Biochemist: The target is a transcriptional repressor from Piscirickettsiaceae, possibly just one domain: MTELDKRLQQARITCQQQGQRLTPIREKVLRLLLMLDKPVSAYELLEHYKADEQSGTQPMTIYRALNFLESQSLIHRLASTRQYVACHHIHNEPHSELTQFLMCDHCGSIEETPLAGSLWSAIQHNAEQTHFHIDQPSLEIHGTCQKCQTAI

The starting design is a 69-residue minibinder: SPLTDAERYAIADRLAAVAPGLPEEIGQDVAEAVSNMRRILRRGGLADPLEVRLYSAQMLRYERRYVLQ

The predicted pose of the binder on its target:
Amino acid sequence: MTELDKRLQQARITCQQQGQRLTPIREKVLRLLLMLDKPVSAYELLEHYKADEQSGTQPMTIYRALNFLESQSLIHRLASTRQYVACHHIHNEPHSELTQFLMCDHCGSIEETPLAGSLWSAIQHNAEQTHFHIDQPSLEIHGTCQKCQTAI
Amino acid sequence: SPLTDAERYAIADRLAAVAPGLPEEIGQDVAEAVSNMRRILRRGGLADPLEVRLYSAQMLRYERRYVLQ
């Protein structure tokens, strides 16, 4: 069983546990994001989807699938770029850890990691000092990856 | 004239009120669209303008069909 097949099987189970179904369209969108293994816009994803299926797919079909997959924590939307990436780390406790995205502005590479609990606690403590409640903890950190640093 | 975010929220609220009384599959589709519209609106200036327009059009079609009929 390939790593891609394992990820898709886990996604089906996750959806079923929430009383939802990973329909063929939703699964194909998730499969494409897993195969591309880089951030893509909804437009780029639509182009890949059409190349694999047939013409006639509407942009709304892609957005509905993306919104479903995001609601299931199977993909992430990168707000700074309006791009989507498949989640490579399975977390059943999204509120217990803050997800960090290290984004290279030169090549577009992304590293997704959970932040250590001590760092998360410090961020929460800092927010509490101003009476700010954190609802959606996510970090998008822009920089330069090791490859692009050596290319300078 | 284009819808304001307040008008979009108001349409979403009216649709949410009627969705439980609709046939199950239709009610689920309407409820999903409402949830997605609210998620998109929370993005503010970081929202994708095409996505906002597409969901706004869908919400207006649902309102015409299920609220105003």

How does it sit?

Structural biologist: The binder's second helix runs past target Arg26, Asn67 and Glu70, and its third lies against target Met60, Tyr63 and Asn67. The connecting loop hydrogen-bonds through its backbone to target Arg77 and Arg82. All structures and outcomes here are computed predictions, untested by experiment.

Biochemist: What does E51Q/Y55F do to the binder?

Structural biologist: Its Glu51 rests on target Tyr63 and its Tyr55 on target Met60, and both hydrogen-bond to target Asn67. The pair is predicted to diminish binding sharply. No reliable pose emerges; losing the charge, the hydroxyl or both could be responsible.

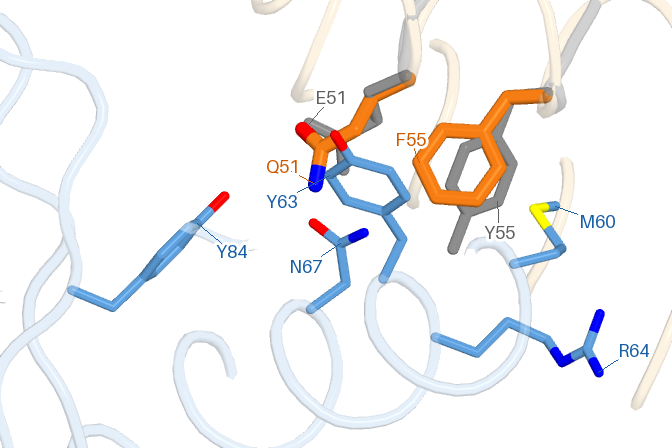
E51Q/Y55F overlaid on the earlier pose, with old side chains gray, new ones orange, and target Met60, Tyr63, Arg64, Asn67 and Tyr84 blue. In every panel, a dashed line is a polar contact in that particular model; a bond that most other predictions lack is treated as absent in the text.

Biochemist: And L46V/Y55F?

Structural biologist: Besides Tyr55, this replaces the binder's Leu46, whose backbone bonds to target Arg77 and Arg82. Predicted binding is greatly diminished, and the placement is uncertain. Branched valine might strain the loop, but its effect is inseparable from the missing hydroxyl.

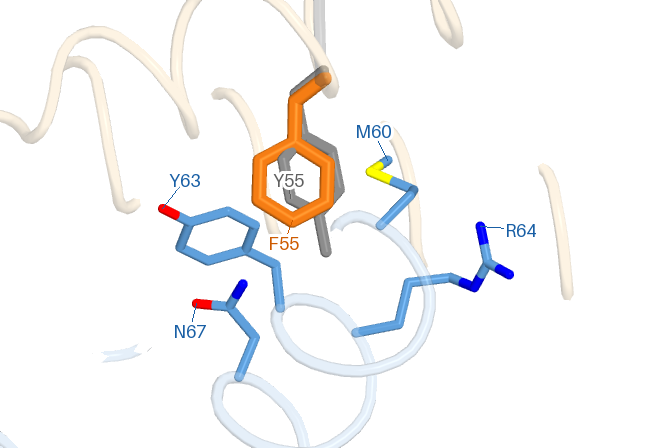
Y55F overlaid on the earlier pose, beside target Met60, Tyr63, Arg64 and Asn67.

Biochemist: What about L54P?

Structural biologist: Binder Leu54 nestles against target Met60 and Tyr63. Proline is predicted to diminish binding severely, leaving no dependable pose. It lacks a backbone amide hydrogen, so it probably distorts the third helix while removing hydrophobic contact.

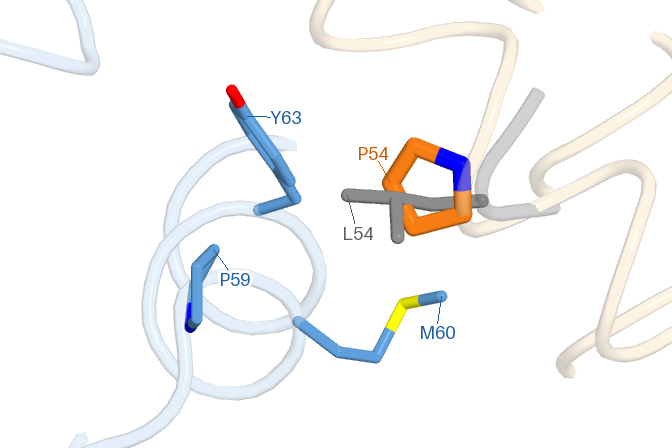
L54P with target Pro59, Met60 and Tyr63.

Biochemist: How does N36T/P49M fare?

Structural biologist: Binder Asn36 leans on target Asn67, while binder Pro49 only grazes target Arg82. This candidate is predicted to boost binding and becomes the current lead. Thr36 still meets target Asn67, Met49 finds no steady partner, and binder Arg39 loses its contact with target Ser71. These contacts don't explain the gain, and neither substitution can take sole credit.

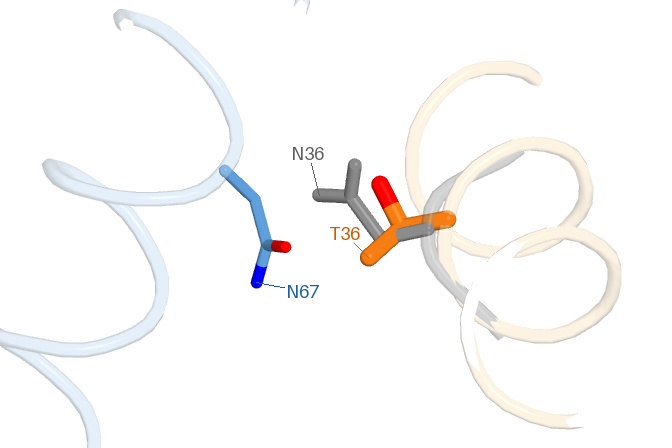
N36T beside target Asn67.

Biochemist: What happens with L46Q/A47Q?

Structural biologist: Both loop residues bond through their backbones, Leu46 to target Arg77 and Arg82, and Ala47 to the latter. Predicted binding is essentially unchanged, so the current lead stays. Those bonds persist, and Gln46 also touches target Ala79. Backbone bonding plausibly leaves some freedom in the side chains.

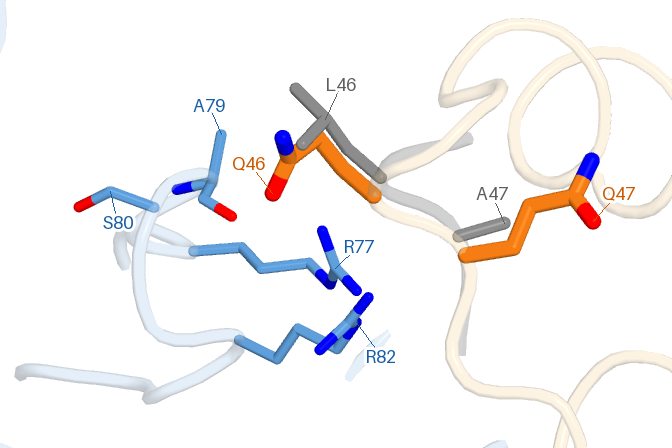
L46Q/A47Q with target Arg77, Ala79, Ser80 and Arg82.

Biochemist: And E51D?

Structural biologist: Binder Glu51 lies on target Tyr63 and bonds to target Asn67. Shortening it is predicted to diminish binding drastically. The binder has no well-defined position, suggesting that charge alone is insufficient and glutamate's reach matters.

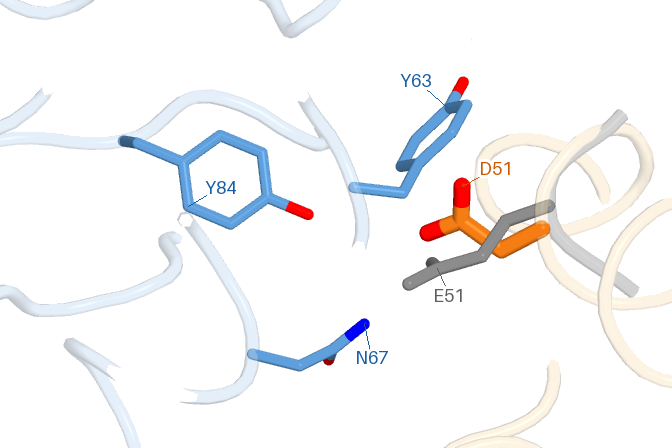
E51D overlaid on the earlier pose, near target Tyr63, Asn67 and Tyr84.

Biochemist: What comes of L46G/L54A?

Structural biologist: Binder Leu46 makes the loop's backbone bonds, and Leu54 now covers target Pro59, Met60 and Tyr63. Together the substitutions are expected to diminish binding greatly. No trustworthy arrangement appears. Glycine may loosen the loop, and alanine may leave the hydrophobic patch underfilled.

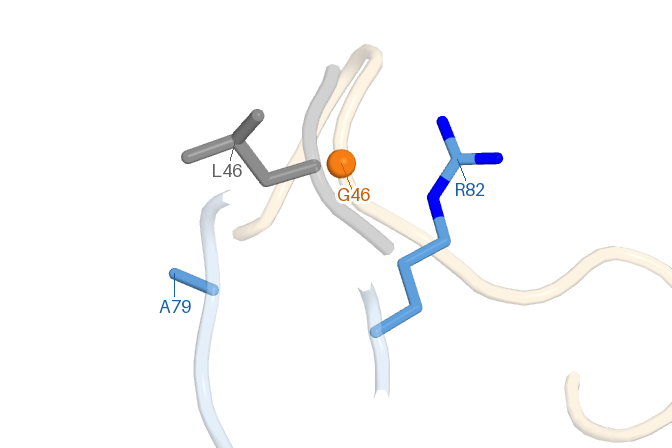
L46G near target Ala79 and Arg82.

Biochemist: What about R39K/L50E?

Structural biologist: In the current lead, Arg39 hydrogen-bonds to target Asn67 and Leu50 rests against target Tyr63. The prediction is a boost in binding, so both substitutions carry forward. Lys39 keeps the hydrogen bond and adds a salt bridge to target Glu70, while Glu50 only brushes target Tyr63. The new charge pair may help, though its effect isn't isolated.

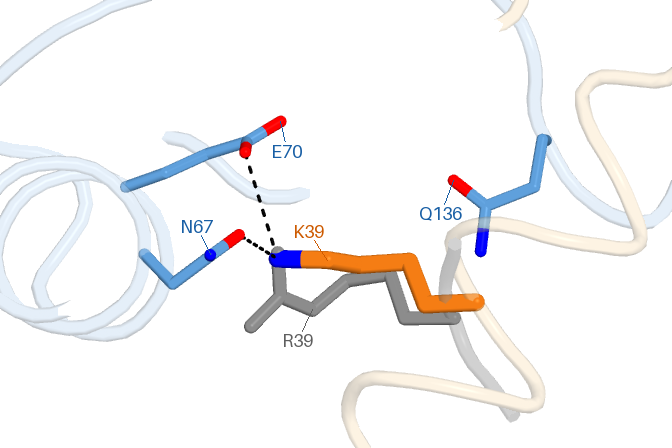
R39K with target Asn67, Glu70 and Gln136.

Biochemist: And E51D/Y55D?

Structural biologist: These binder positions both bond to target Asn67, and they cover target Tyr63 and Met60, respectively. Predicted binding diminishes steeply, with no credible pose. E51D alone has that effect in an earlier design, so the cost of losing the ring is unclear.

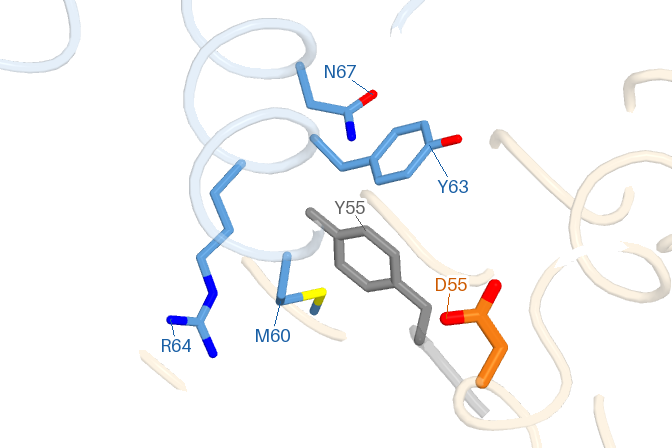
Y55D overlaid on the earlier pose, beside target Met60, Tyr63, Arg64 and Asn67.

Biochemist: How does T36D do?

Structural biologist: Binder Thr36 sits against target Asn67. Aspartate is predicted to boost binding, and this candidate takes over as the current lead. Asp36 keeps that contact and forms a salt bridge with target Arg64. Binder Asp29 gains a salt bridge and a backbone hydrogen bond with the same arginine, and binder Glu32 pairs with target Arg26. The added charge seems to organize an acidic cluster facing these arginines.

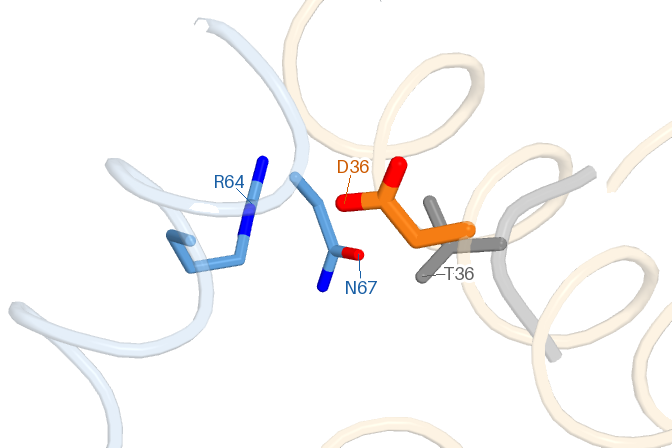
T36D with target Arg64 and Asn67.

Biochemist: And D36E?

Structural biologist: Binder Asp36 pairs with target Arg64 and touches target Asn67. The longer acid is predicted to diminish binding substantially. Glu36 hydrogen-bonds to target Asn67 but loses the arginine, and the newly gained bonds of binder Asp29 and Glu32 disappear. The extra methylene probably puts the charge in the wrong place.

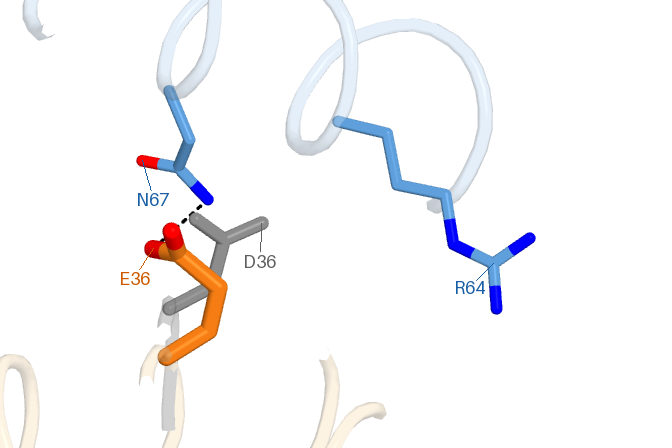
D36E with target Arg64 and Asn67.

Biochemist: What does I40A do?

Structural biologist: Binder Ile40 makes only glancing contact with target Asn67. Trimming it is predicted to diminish binding heavily. Ala40 has no steady target contact, binder Asp29 releases target Arg64, and binder Asp36 no longer rests on target Asn67. Isoleucine's bulk may hold the second helix in position.

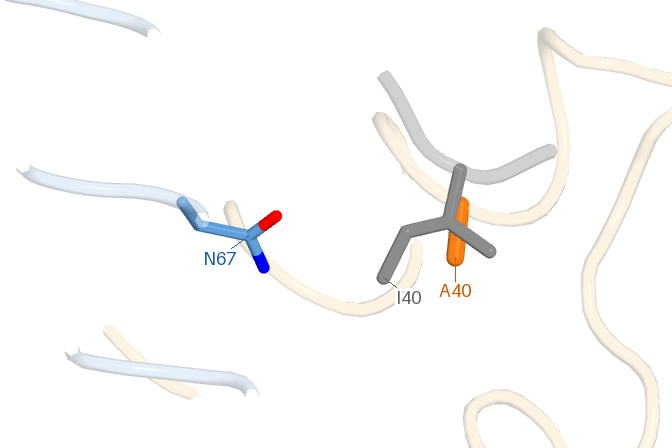
I40A near target Asn67.

Biochemist: What about D48S?

Structural biologist: Asp48, in the binder's loop, lies against target Tyr63 and hydrogen-bonds to it. With serine, expected binding is much diminished and the pose is unresolved. Serine may be too short for that bond, and it removes a negative charge near target Arg77 and Arg82.

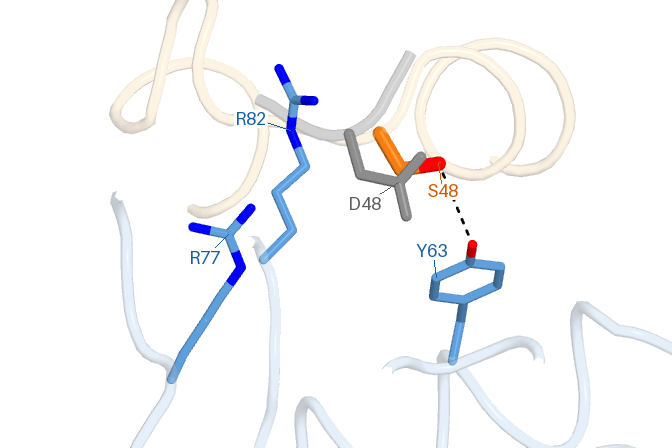
D48S with target Tyr63, Arg77 and Arg82.

Biochemist: How does E32I/Y55F turn out?

Structural biologist: Binder Glu32 forms salt bridges with target Arg26 and Arg64. Binder Tyr55 contacts target Met60 and Arg64 and bonds to target Asn67. The combination is predicted to diminish binding strongly. Phe55 touches target Met60, Tyr63 and Arg64 but cannot make the hydrogen bond. Ile32 has no steady partner, and binder Asp29 and Asp36 lose target Arg64. Either substitution could contribute.

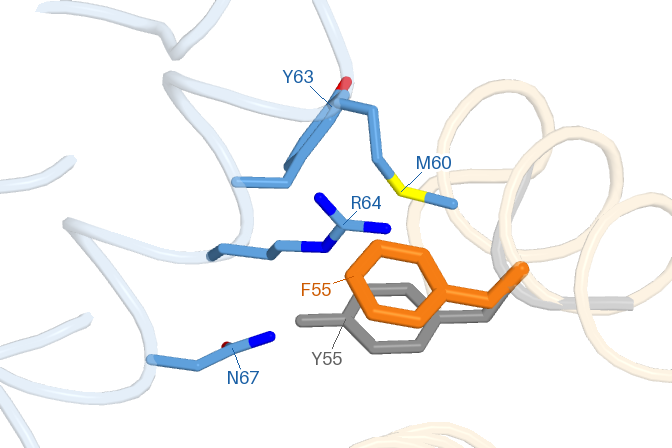
Y55F among target Met60, Tyr63, Arg64 and Asn67.

Biochemist: And D36S/Y55I?

Structural biologist: Binder Asp36 and Tyr55 both contact target Arg64 and Asn67. Binding is predicted to diminish markedly, and no convincing pose remains. Serine gives up the charge and isoleucine the ring and hydroxyl, so the blame may be shared.

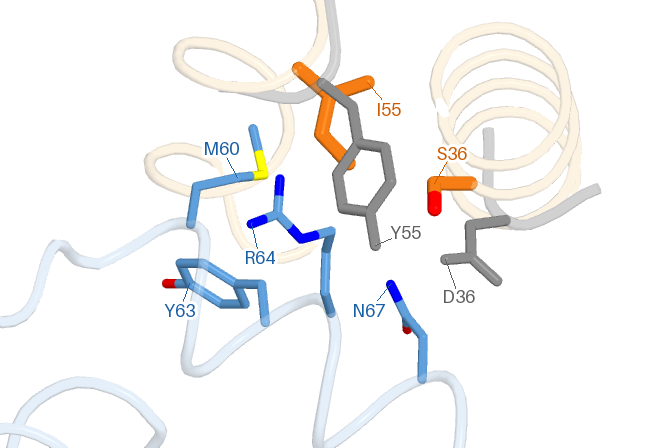
D36S/Y55I with target Met60, Tyr63, Arg64 and Asn67.

Biochemist: What happens with I40T/E51K?

Structural biologist: Binder Ile40 skims target Asn67, while binder Glu51 bonds to it and rests on target Tyr63. Predicted binding is sharply diminished, and the docking is uncertain. Lysine cannot accept a hydrogen bond as glutamate does, and threonine offers less hydrophobic bulk; either might matter.

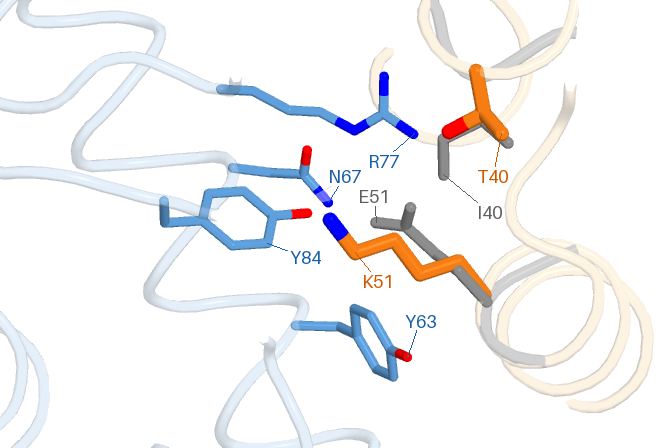
I40T/E51K overlaid on the earlier pose, near target Tyr63, Asn67, Arg77 and Tyr84.

Biochemist: And E51V?

Structural biologist: This replaces the same binder glutamate, between target Tyr63 and Asn67. Valine is predicted to diminish binding by a wide margin, with no reliable placement. It presumably lacks both the reach and the polar tip.

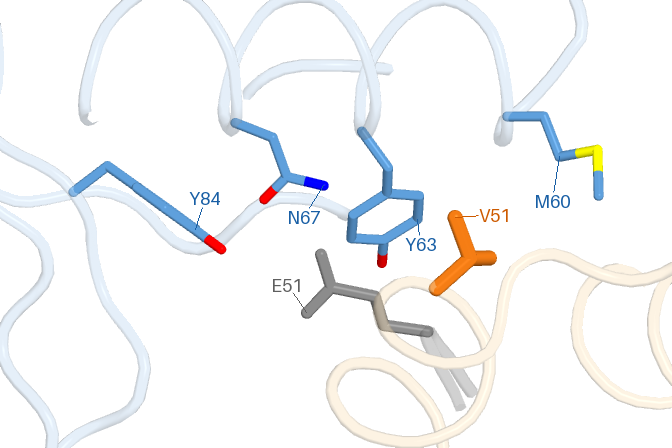
E51V with target Met60, Tyr63, Asn67 and Tyr84.

Biochemist: Which design comes out best overall?

Structural biologist: The one carrying N36D/R39K/P49M/L50E. It is predicted to boost binding greatly over the start, with a confidently modelled interface in which binder Glu50 hydrogen-bonds to target Tyr43.

Its sequence is: SPLTDAERYAIADRLAAVAPGLPEEIGQDVAEAVSDMRKILRRGGLADMEEVRLYSAQMLRYERRYVLQ

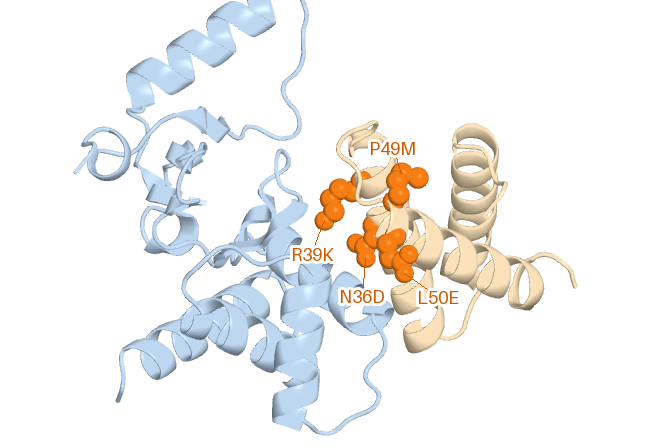
The final complex, with the target pale blue, the binder pale orange, and side chains that differ from the start as orange spheres.

Biochemist: So what does this target want from a binder?

Structural biologist: On the binder's second helix, the predictions favor acidic residues at 29, 32 and 36 facing target Arg64 and Arg26, specifically aspartate at 36. Lys39 and Arg43 complement target Glu70, and position 40 prefers isoleucine's bulk despite little direct contact.

The binder's loop should present its backbone at 45 to 47 toward target Arg77 and Arg82, with Asp48 bonding to target Tyr63. Glutamines are tolerated at 46 and 47.

On the third helix, the predictions favor Glu51 reaching target Asn67 and Leu54 covering target Pro59, Met60 and Tyr63. Tyr55 supplies both a ring for packing and a hydroxyl for target Asn67, though it is never changed alone.

They argue against proline at 54, shrinking 40 or 48, and treating aspartate and glutamate as interchangeable: position 36 favors the shorter acid, and position 51 the longer.